# Reading a nanobody interface with a DUF5753 protein

The target is a DUF5753 domain-containing protein from Actinomycetes, possibly a single domain of it: MPTKRAELDALLRFYEASQEDIDEIKTLAKGANQRGWWQACRGAVPRWFRRYVGLESAAVEIRTFETELIPGLLQTESYTTAIIEALNPELSGEERDRQVKVRAERQTRLLHGGQTRLLAVVSEGAIRRMVGGPEVMREQLRFLLEVRGPAKLEVQVIPNDAGAHPATGFPFVLLRFPNDVAPTLAHTESLTSAAYHDRQADVDTYTLTFDRLRAAALSPSASAALLEQVVSELESV

The starting binder is a nanobody (VHH): QLQLVESGGGLVQAGGSMRLSCAASRNIKYLLTGWHRQAPGKQRELVAKIFLSYTEYADSVKGRFTISRDNTKNTVYLQMNSLKVEDTAVYYCAAYNYGLDRWYWGQGTQVTVSS

Predicted complex (target, then binder):
Amino acid sequence: MPTKRAELDALLRFYEASQEDIDEIKTLAKGANQRGWWQACRGAVPRWFRRYVGLESAAVEIRTFETELIPGLLQTESYTTAIIEALNPELSGEERDRQVKVRAERQTRLLHGGQTRLLAVVSEGAIRRMVGGPEVMREQLRFLLEVRGPAKLEVQVIPNDAGAHPATGFPFVLLRFPNDVAPTLAHTESLTSAAYHDRQADVDTYTLTFDRLRAAALSPSASAALLEQVVSELESV
Amino acid sequence: QLQLVESGGGLVQAGGSMRLSCAASRNIKYLLTGWHRQAPGKQRELVAKIFLSYTEYADSVKGRFTISRDNTKNTVYLQMNSLKVEDTAVYYCAAYNYGLDRWYWGQGTQVTVSS
């Protein structure tokens, strides 16, 4: 009866993985002033994304690089809706609205949840991709212009004429936590999975790469000027 | 350089309703905005806040108060129903700009709930 032994082994392996995930989420949630708000979203989002949201909520600094899309924390509701509809066009309206609410909660906690600082580098392609059409995209770019500022939210754009850069095609996030809570983590996503990189050598590589991306990007003020130019181009269409 | 001006306060009987308005001197669509109150001898406390579609309320007012806004008029509202004597306070409109890390406050409007 080799199938019974294999079934038992699979159950034990699955159980251990679940317990590790729960323990990690609980540990990181204790480091934030949130009381597990992402737990109410169990049915709305995958487990790996709930883990990411917990870590994000505990971070004091978030560095993000995006190539195709506006970073999730900086998306408007209409932009997020357009992305969700494109990724899963058969999703029910209720499930879509629940996912949009998760994004809104993440964003709200960032924008009035204390001391978290956000550094975003995006490719010019991300600010020109017409997600949701011209009106949705114009709203999205105006949002970036309105929420950015030197105290807590820097937005930099890598212009198309900068050519290749150290992370061409490889978006990622760096999460820094309070001293004595956890080491810096790098986070990457693929279509069906996510990875965390906690080894110091890996984190150092992502950190250096982000610094080089910022050097390749326009300054914050020049990036804002480019954003305004793209908004103006959308208004003339 | 954002200015906030509250209106709609006054005297109301317990169990009654009142609507406060906060007019902003410019666009507040992408700001965290809300209402705080300060009763005599007490600390200022959050009543309600709104950011885009997200709203949050103090426990003492949940189910009785509703925050909303009209972006075309740059105005934030607080609808107060089933008012209690304990709701008597000066109500302040507030806005927060995350990127600048800066708070803006109105001058306040008095709400008095009589029994």
């Amino acid at each position: 009866m080799p199938t019974k032994r294999a079934e038992l082994d699979a159950l034990l392996r699955f159980y251990e993985a679940s317990q590790e995930d729960i323990d990690e989420i609980k540990t990181l949630a204790k480091g934030a002033n949130q009381r597990g708000w992402w737990q109410a979203c169990r049915g709305a989002v995958p487990r790996w994304f709930r883990r990411y949201v917990g870590l994000e909520s505990a971070a004091v600094e978030i560095r993000t690089f995006e190539t195709e899309l506006i970073p999730g924390l900086l998306q408007t509701e209409s932009y997020t809706t357009a992305i969700i509809e494109a990724l899963n066009p058969e999703l029910s309206g209720e499930e879509r609205d629940r996912q949009v609410k998760v994004r809104a909660e993440r964003q709200t906690r960032l924008l009035h949840g204390g001391q978290t600082r956000l550094l975003a580098v995006v490719s010019e392609g991300a600010i020109r991709r017409m997600v949701g059409g011209p009106e949705v995209m114009r709203e999205q770019l105006r949002f970036l212009l309105e929420v950015r500022g030197p105290a807590k939210l820097e937005v930099q754009v890598i212009p198309n004429d900068a050519g290749a850069h150290p992370a061409t095609g490889f978006p990622f996030v760096l999460l820094r936590f309070p001293n004595d809570v956890a080491p810096t983590l790098a986070h990457t996503e693929s279509l069906t999975s996510a990875a965390y990189h906690d080894r110091q050598a890996d984190v150092d590589t992502y950190t250096l790469t982000f610094d080089r991306l910022r050097a390749a990007a326009l300054s914050p003020s020049a990036s804002a000027a480019l954003l305004e130019q793209v908004v103006s181009e959308l208004e003339s269409v | 350089q954002l200015q906030l001006v509250e209106s709609g306060g006054g005297l109301v009987q317990a169990g009654g309703s009142m609507r406060l308005s906060c007019a902003a001197s410019r666009n507040i669509k992408y700001l965290l905005t809300g209402w705080h109150r300060q009763a005599p001898g007490k600390q200022r406390e959050l009543v309600a806040k709104i950011f885009l579609s997200y709203t949050e309320y103090a426990d003492s007012v949940k189910g009785r108060f509703t925050i909303s806004r009209d972006n075309t008029k740059n105005t934030v509202y607080l609808q107060m129903n089933s008012l209690k004597v304990e709701d008597t306070a000066v109500y302040y409109c507030a806005a927060y700009n995350y990127g600048l890390d800066r708070w803006y406050w109105g001058q306040g409007t008095q709400v008095t709930v009589s029994s």

Residues are numbered sequentially along each chain, without an antibody numbering scheme. All structures and binding outcomes here are computational estimates, and none has been measured.

The site includes two helical stretches of the target, one carrying Thr108, Leu111 and His112, the other Glu139, Phe143 and Glu146. The second leads through a loop into a strand bearing Lys152 and Leu153. The nanobody's binding loops CDR1 and CDR2 lie against the helices, while CDR3 reaches the loop and strand. Each step makes one mutation in the running best and is compared with that design.

## CDR1 on the helix and CDR3 beside the strand

Step 1 makes Y30H in CDR1, and the modelled interface deteriorates sharply. Binder Tyr30 rests against target Phe143 and Glu146, whereas the histidine variant cannot be placed reliably on the target. Histidine is smaller and more polar, so it probably covers the phenylalanine less well.

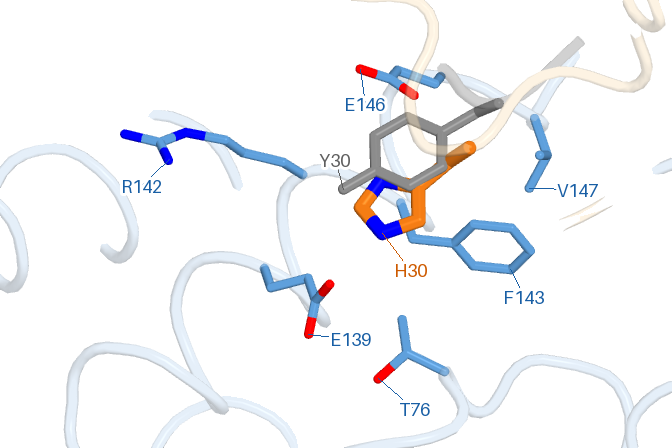
Y30H is shown near target Phe143 and Glu146, with the old side chain in gray, the new one in orange and target residues in blue. Throughout, dashed lines are the polar contacts of just the one model drawn; the discussion ignores those that don't recur across predictions.

Step 2 makes N97Q in CDR3, which comes out ahead in the prediction and becomes the running best. Both amides only graze target Glu146, so the contacts do not explain the gain. Glutamine's extra methylene may give its amide more useful reach.

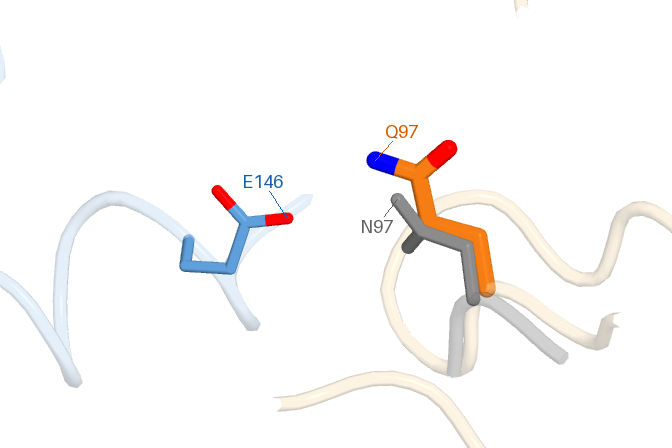
N97Q is shown beside target Glu146.

In step 3, D101W in CDR3 is predicted to impair binding severely. Binder Asp101 lies against target Lys152 and forms a salt bridge with it. With tryptophan, no dependable bound arrangement emerges. The mutation both removes a charge and adds a bulky ring system, and this step cannot separate those effects.

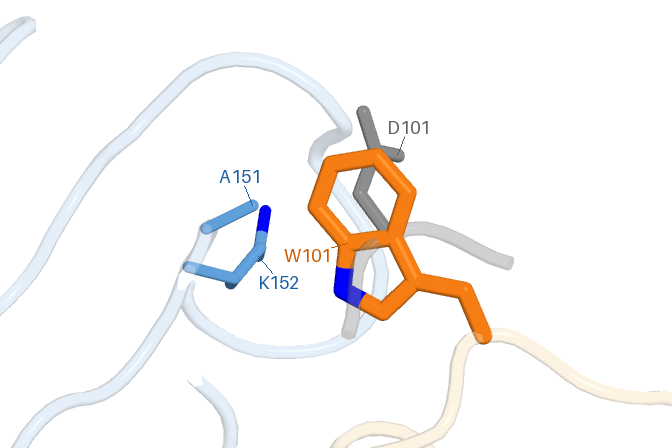
D101W is shown with target Ala151 and Lys152.

Step 4, Y98D in CDR3, comes out far behind in the prediction. Binder Tyr98 nestles among target Leu110, Leu111, Lys152 and Leu153, and hydrogen-bonds to the backbone of Thr116 and Lys152. The aspartate variant has no trustworthy placement. A short, charged side chain is likely a poor match for leucines, since it would shed water without gaining their hydrophobic contact.

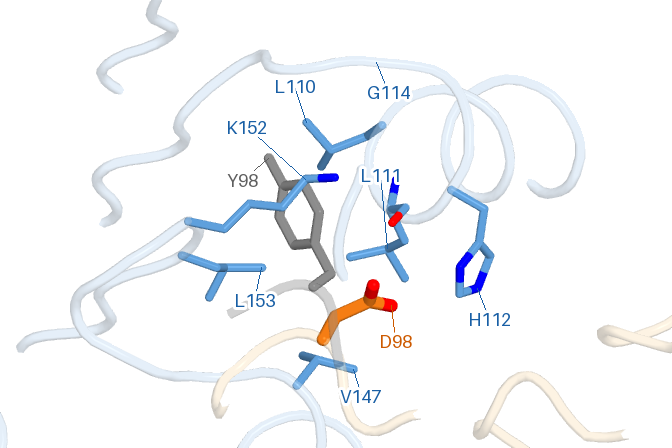
Y98D is shown among target Leu110, Leu111, Lys152 and Leu153.

## Around target His112 and Glu146

Step 5 introduces Y96H in CDR3, and the modelled interface improves greatly. Binder Tyr96 touched target Gly113 and hydrogen-bonded to Lys152, while His96 bonds to target His112 instead. CDR2 also gains contacts: binder Leu52 meets target Glu77, binder Ser53 adds a backbone hydrogen bond to that glutamate, and binder Tyr54 reaches target Ala104. Meanwhile, binder Asp101 loses its salt bridge to target Lys152.

The smaller ring may let the whole nanobody settle differently, which would account for changes in another loop. The running best now carries Y96H and N97Q.

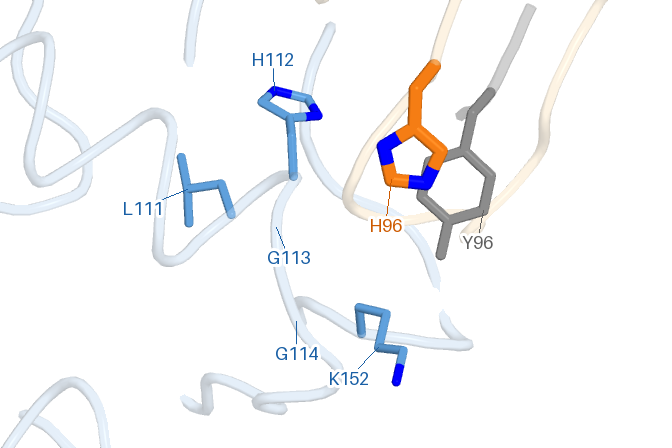
Y96H is shown with target His112, Gly113 and Lys152.

With Q97V in step 6, the design falls far behind in the prediction. In the running best, binder Gln97 now hydrogen-bonds to the backbone of target Glu146 and Arg148. Valine merely brushes target Glu146 and Val147, and binder Leu100 loses contact with target Pro150. Valine's side chain cannot form hydrogen bonds, so CDR3 probably loses a tether at the end of the helix.

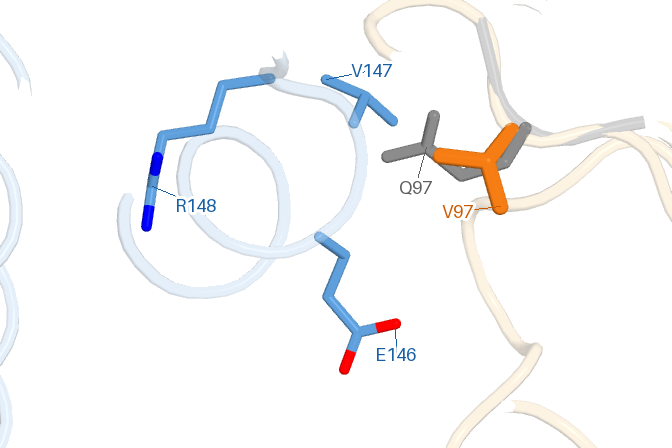
Q97V is shown alongside target Glu146, Val147 and Arg148.

Step 7 places L32W in CDR1 and is predicted to impair binding greatly. Binder Leu32 sits against target His112, but the tryptophan variant yields no convincing complex. The much larger indole may not fit the space beside this helix.

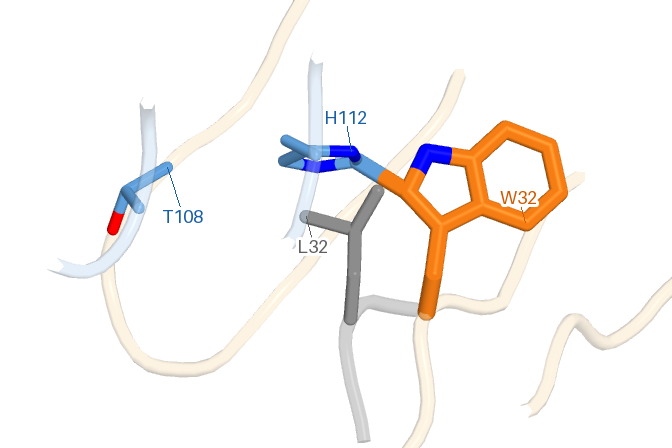
L32W is shown near target Thr108 and His112.

## The CDR3 tip along the target's loop and strand

At step 8, G99S makes the modelled interface deteriorate sharply. Binder Gly99 forms backbone-to-backbone hydrogen bonds with target Val147, Ala151 and Lys152, whereas serine simply leans on Val147. Binder Gln97 loses its bond to target Glu146, and the contacts with target Glu77 gained in step 5 disappear, although the binder's Asp101 salt bridge returns. Having no side chain probably lets glycine bring the two backbones close enough to pair.

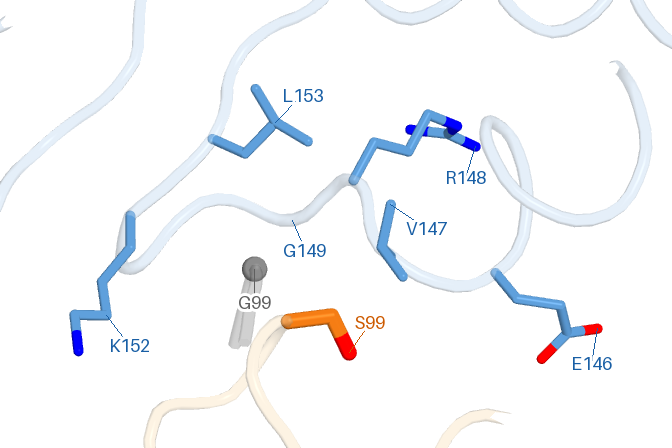
G99S is shown with target Val147, Arg148, Gly149 and Lys152.

Step 9 tests Y98H, which comes out far behind in the prediction. Histidine keeps the packing against target Leu111, Lys152 and Leu153, but its hydrogen bonds go to the backbone of Leu111 and Val147 in place of Thr116 and Lys152. Binder Gln97 loses its bonds to the target backbone, and binder Gly99 loses its bond to target Lys152.

Salt bridges appear from binder Arg26 to target Glu146 and from binder Asp101 to target Lys152, without making up the difference. Tyrosine's longer reach seems to keep the neighboring CDR3 residues aligned with their partners.

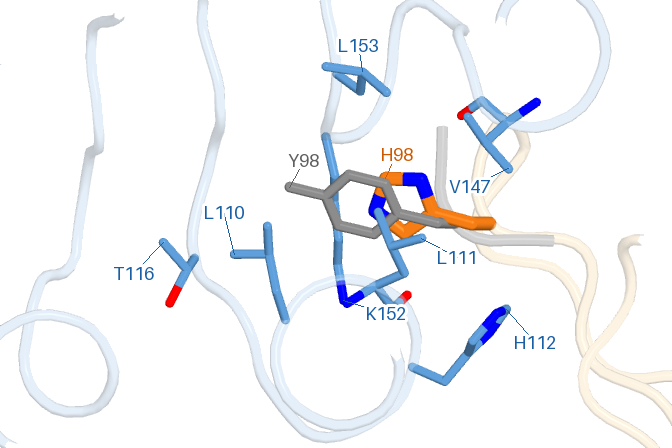
Y98H is shown among target Leu111, Thr116, Val147, Lys152 and Leu153.

In step 10, G99A is predicted to impair binding severely. Glycine's backbone pairing gives way to glancing contacts with target Glu146, Val147, Arg148 and Ala151. Binder Leu52 moves from target Glu77 to Phe143, and binder Ser53 loses its backbone bond to Glu77. The binder regains the Asp101 salt bridge but loses the one between its Lys29 and target Glu139. Taken with serine, this suggests that even a methyl group is too much here.

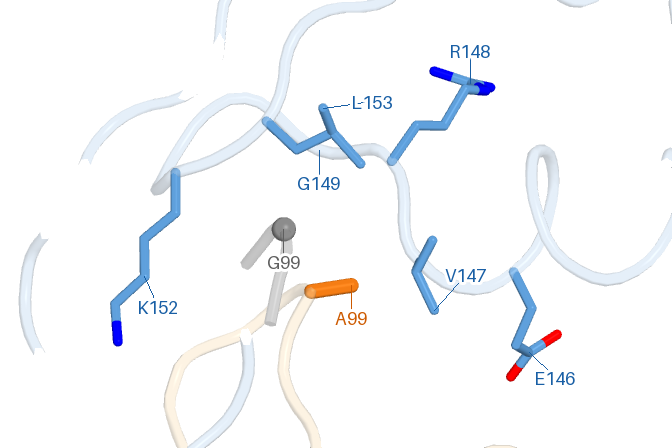
G99A is shown near target Glu146, Val147, Arg148 and Lys152.

## CDR1 and CDR2 across the helices

Step 11 makes E56Y in CDR2, and the modelled interface deteriorates greatly. Binder Glu56 only skims target Arg109, and tyrosine finds no lasting partner. Binder His96 loses its bond to target His112, and the step 5 contacts with target Glu77 vanish, while binder Arg26 and Asp101 gain salt bridges. The direct contact is too faint to explain so large a change, though a negative charge near the arginine may help orient CDR2.

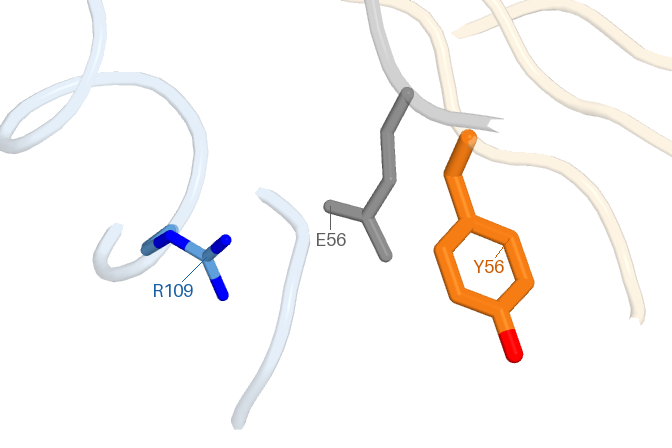
E56Y is shown beside target Arg109.

Y30Q, in step 12, comes out far behind in the prediction. In the running best, binder Tyr30 spans target Glu139, Arg142, Phe143 and Glu146, while glutamine reaches only Phe143 and Glu146. Added salt bridges from binder Arg26 and Asp101 do not compensate, nor does a contact between binder Leu31 and target Glu146. Together with step 1, this suggests that the helix face suits a broad aromatic side chain.

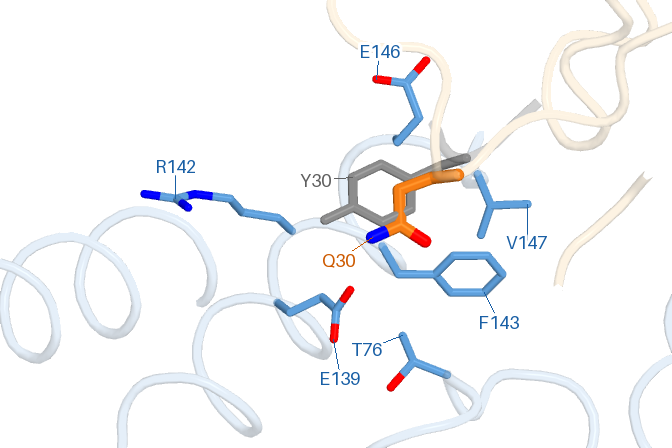
Y30Q is shown against target Glu139, Arg142, Phe143 and Glu146.

Step 13, L32I, is predicted to impair binding greatly. Isoleucine keeps leucine's contact with target His112 and adds Leu111. Binder Lys49 also meets His112, and the binder's Asp101 salt bridge returns. However, binder Phe51 leaves target His112, and the step 5 contacts with target Glu77 are lost. Isoleucine branches nearer the backbone and may nudge CDR2 aside. As with tryptophan, the likely difficulty is fit, this time through shape alone.

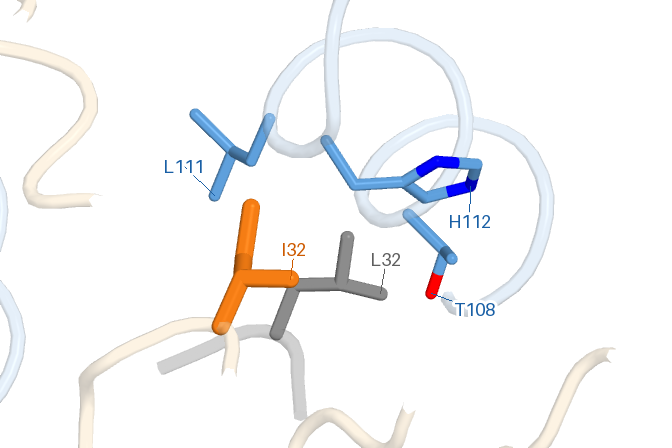
L32I is shown with target Thr108, Leu111 and His112.

With F51N in step 14, the modelled interface deteriorates severely. Binder Phe51, in CDR2, contacts target Gln107, Thr108, Leu111 and His112 on one helix and Phe143 on the other. The asparagine variant cannot be positioned with confidence. A small polar amide presumably cannot replace a hydrophobic ring that bridges both helices.

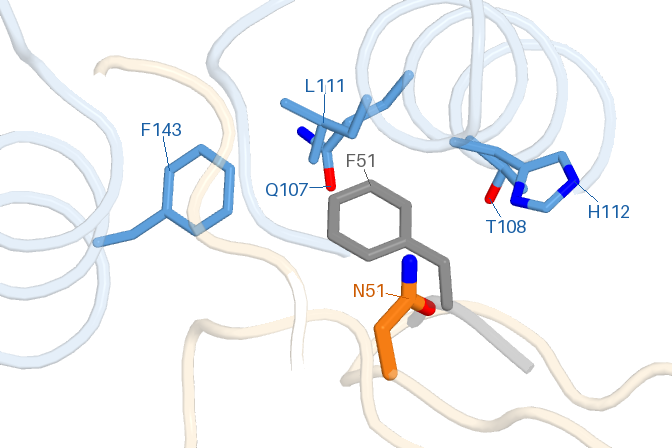
F51N is shown among target Gln107, Thr108, Leu111, His112 and Phe143.

## CDR3 and the backbone around target Arg148

Step 15 makes Q97D, which lands far behind in the prediction. Binder Gln97 bonds to the backbone of target Glu146 and Arg148, but aspartate gives no reliable complex to compare. It is shorter and lacks the amide's hydrogen-bond donor, and its charge may also be repelled by target Glu146.

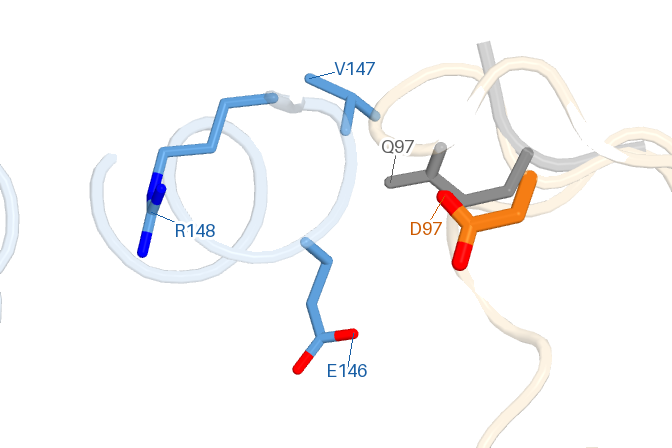
Q97D is laid onto the earlier design's pose beside target Glu146, Val147 and Arg148.

In step 16, G99Y is predicted to impair binding severely. Where binder Gly99 paired with the target backbone, tyrosine leaves the binding arrangement uncertain. Crowding is the likely cause, consistent with the results for serine and alanine.

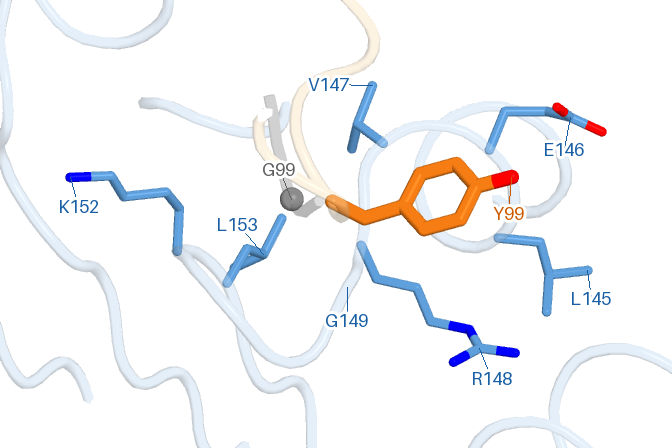
G99Y is laid onto the earlier design's pose near target Val147, Arg148, Gly149 and Lys152.

## The whole interface

The best design overall carries Y96H and N97Q: QLQLVESGGGLVQAGGSMRLSCAASRNIKYLLTGWHRQAPGKQRELVAKIFLSYTEYADSVKGRFTISRDNTKNTVYLQMNSLKVEDTAVYYCAAHQYGLDRWYWGQGTQVTVSS

It comes out far ahead of the start in the prediction, and its interface is modelled with moderate confidence.

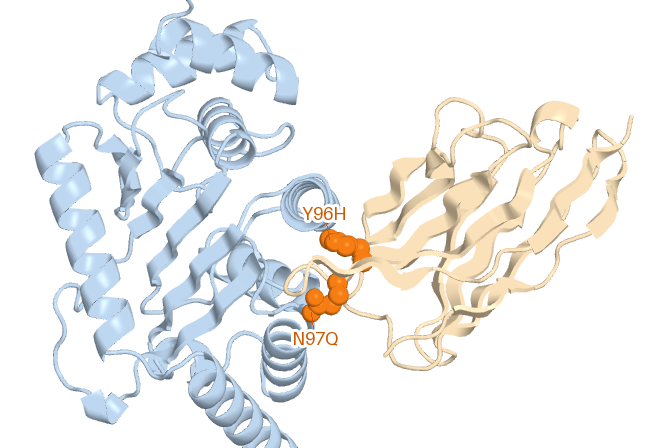
The final complex is shown with the target in pale blue, the binder in pale orange and the side chains changed by Y96H and N97Q as orange spheres.

The predictions favor a binder with large aromatic side chains at three positions: Tyr30 over target Phe143, Phe51 between the helices, and Tyr98 against target Leu111 and Leu153. Smaller or more polar replacements fare much worse. Beside target His112, they favor binder Leu32 over a bulkier or differently branched residue, and histidine over tyrosine at position 96.

Along the target backbone from Glu146 to Lys152, they favor a long, neutral hydrogen-bond donor at binder position 97 and glycine at 99, where every side chain tried is costly. They also favor keeping binder Glu56 and Asp101 over the large aromatics tried there. Finally, they argue against trading close fit and backbone hydrogen bonds for salt bridges: the binder's Asp101 bridge is absent from the best design and present in several variants predicted to bind much less well.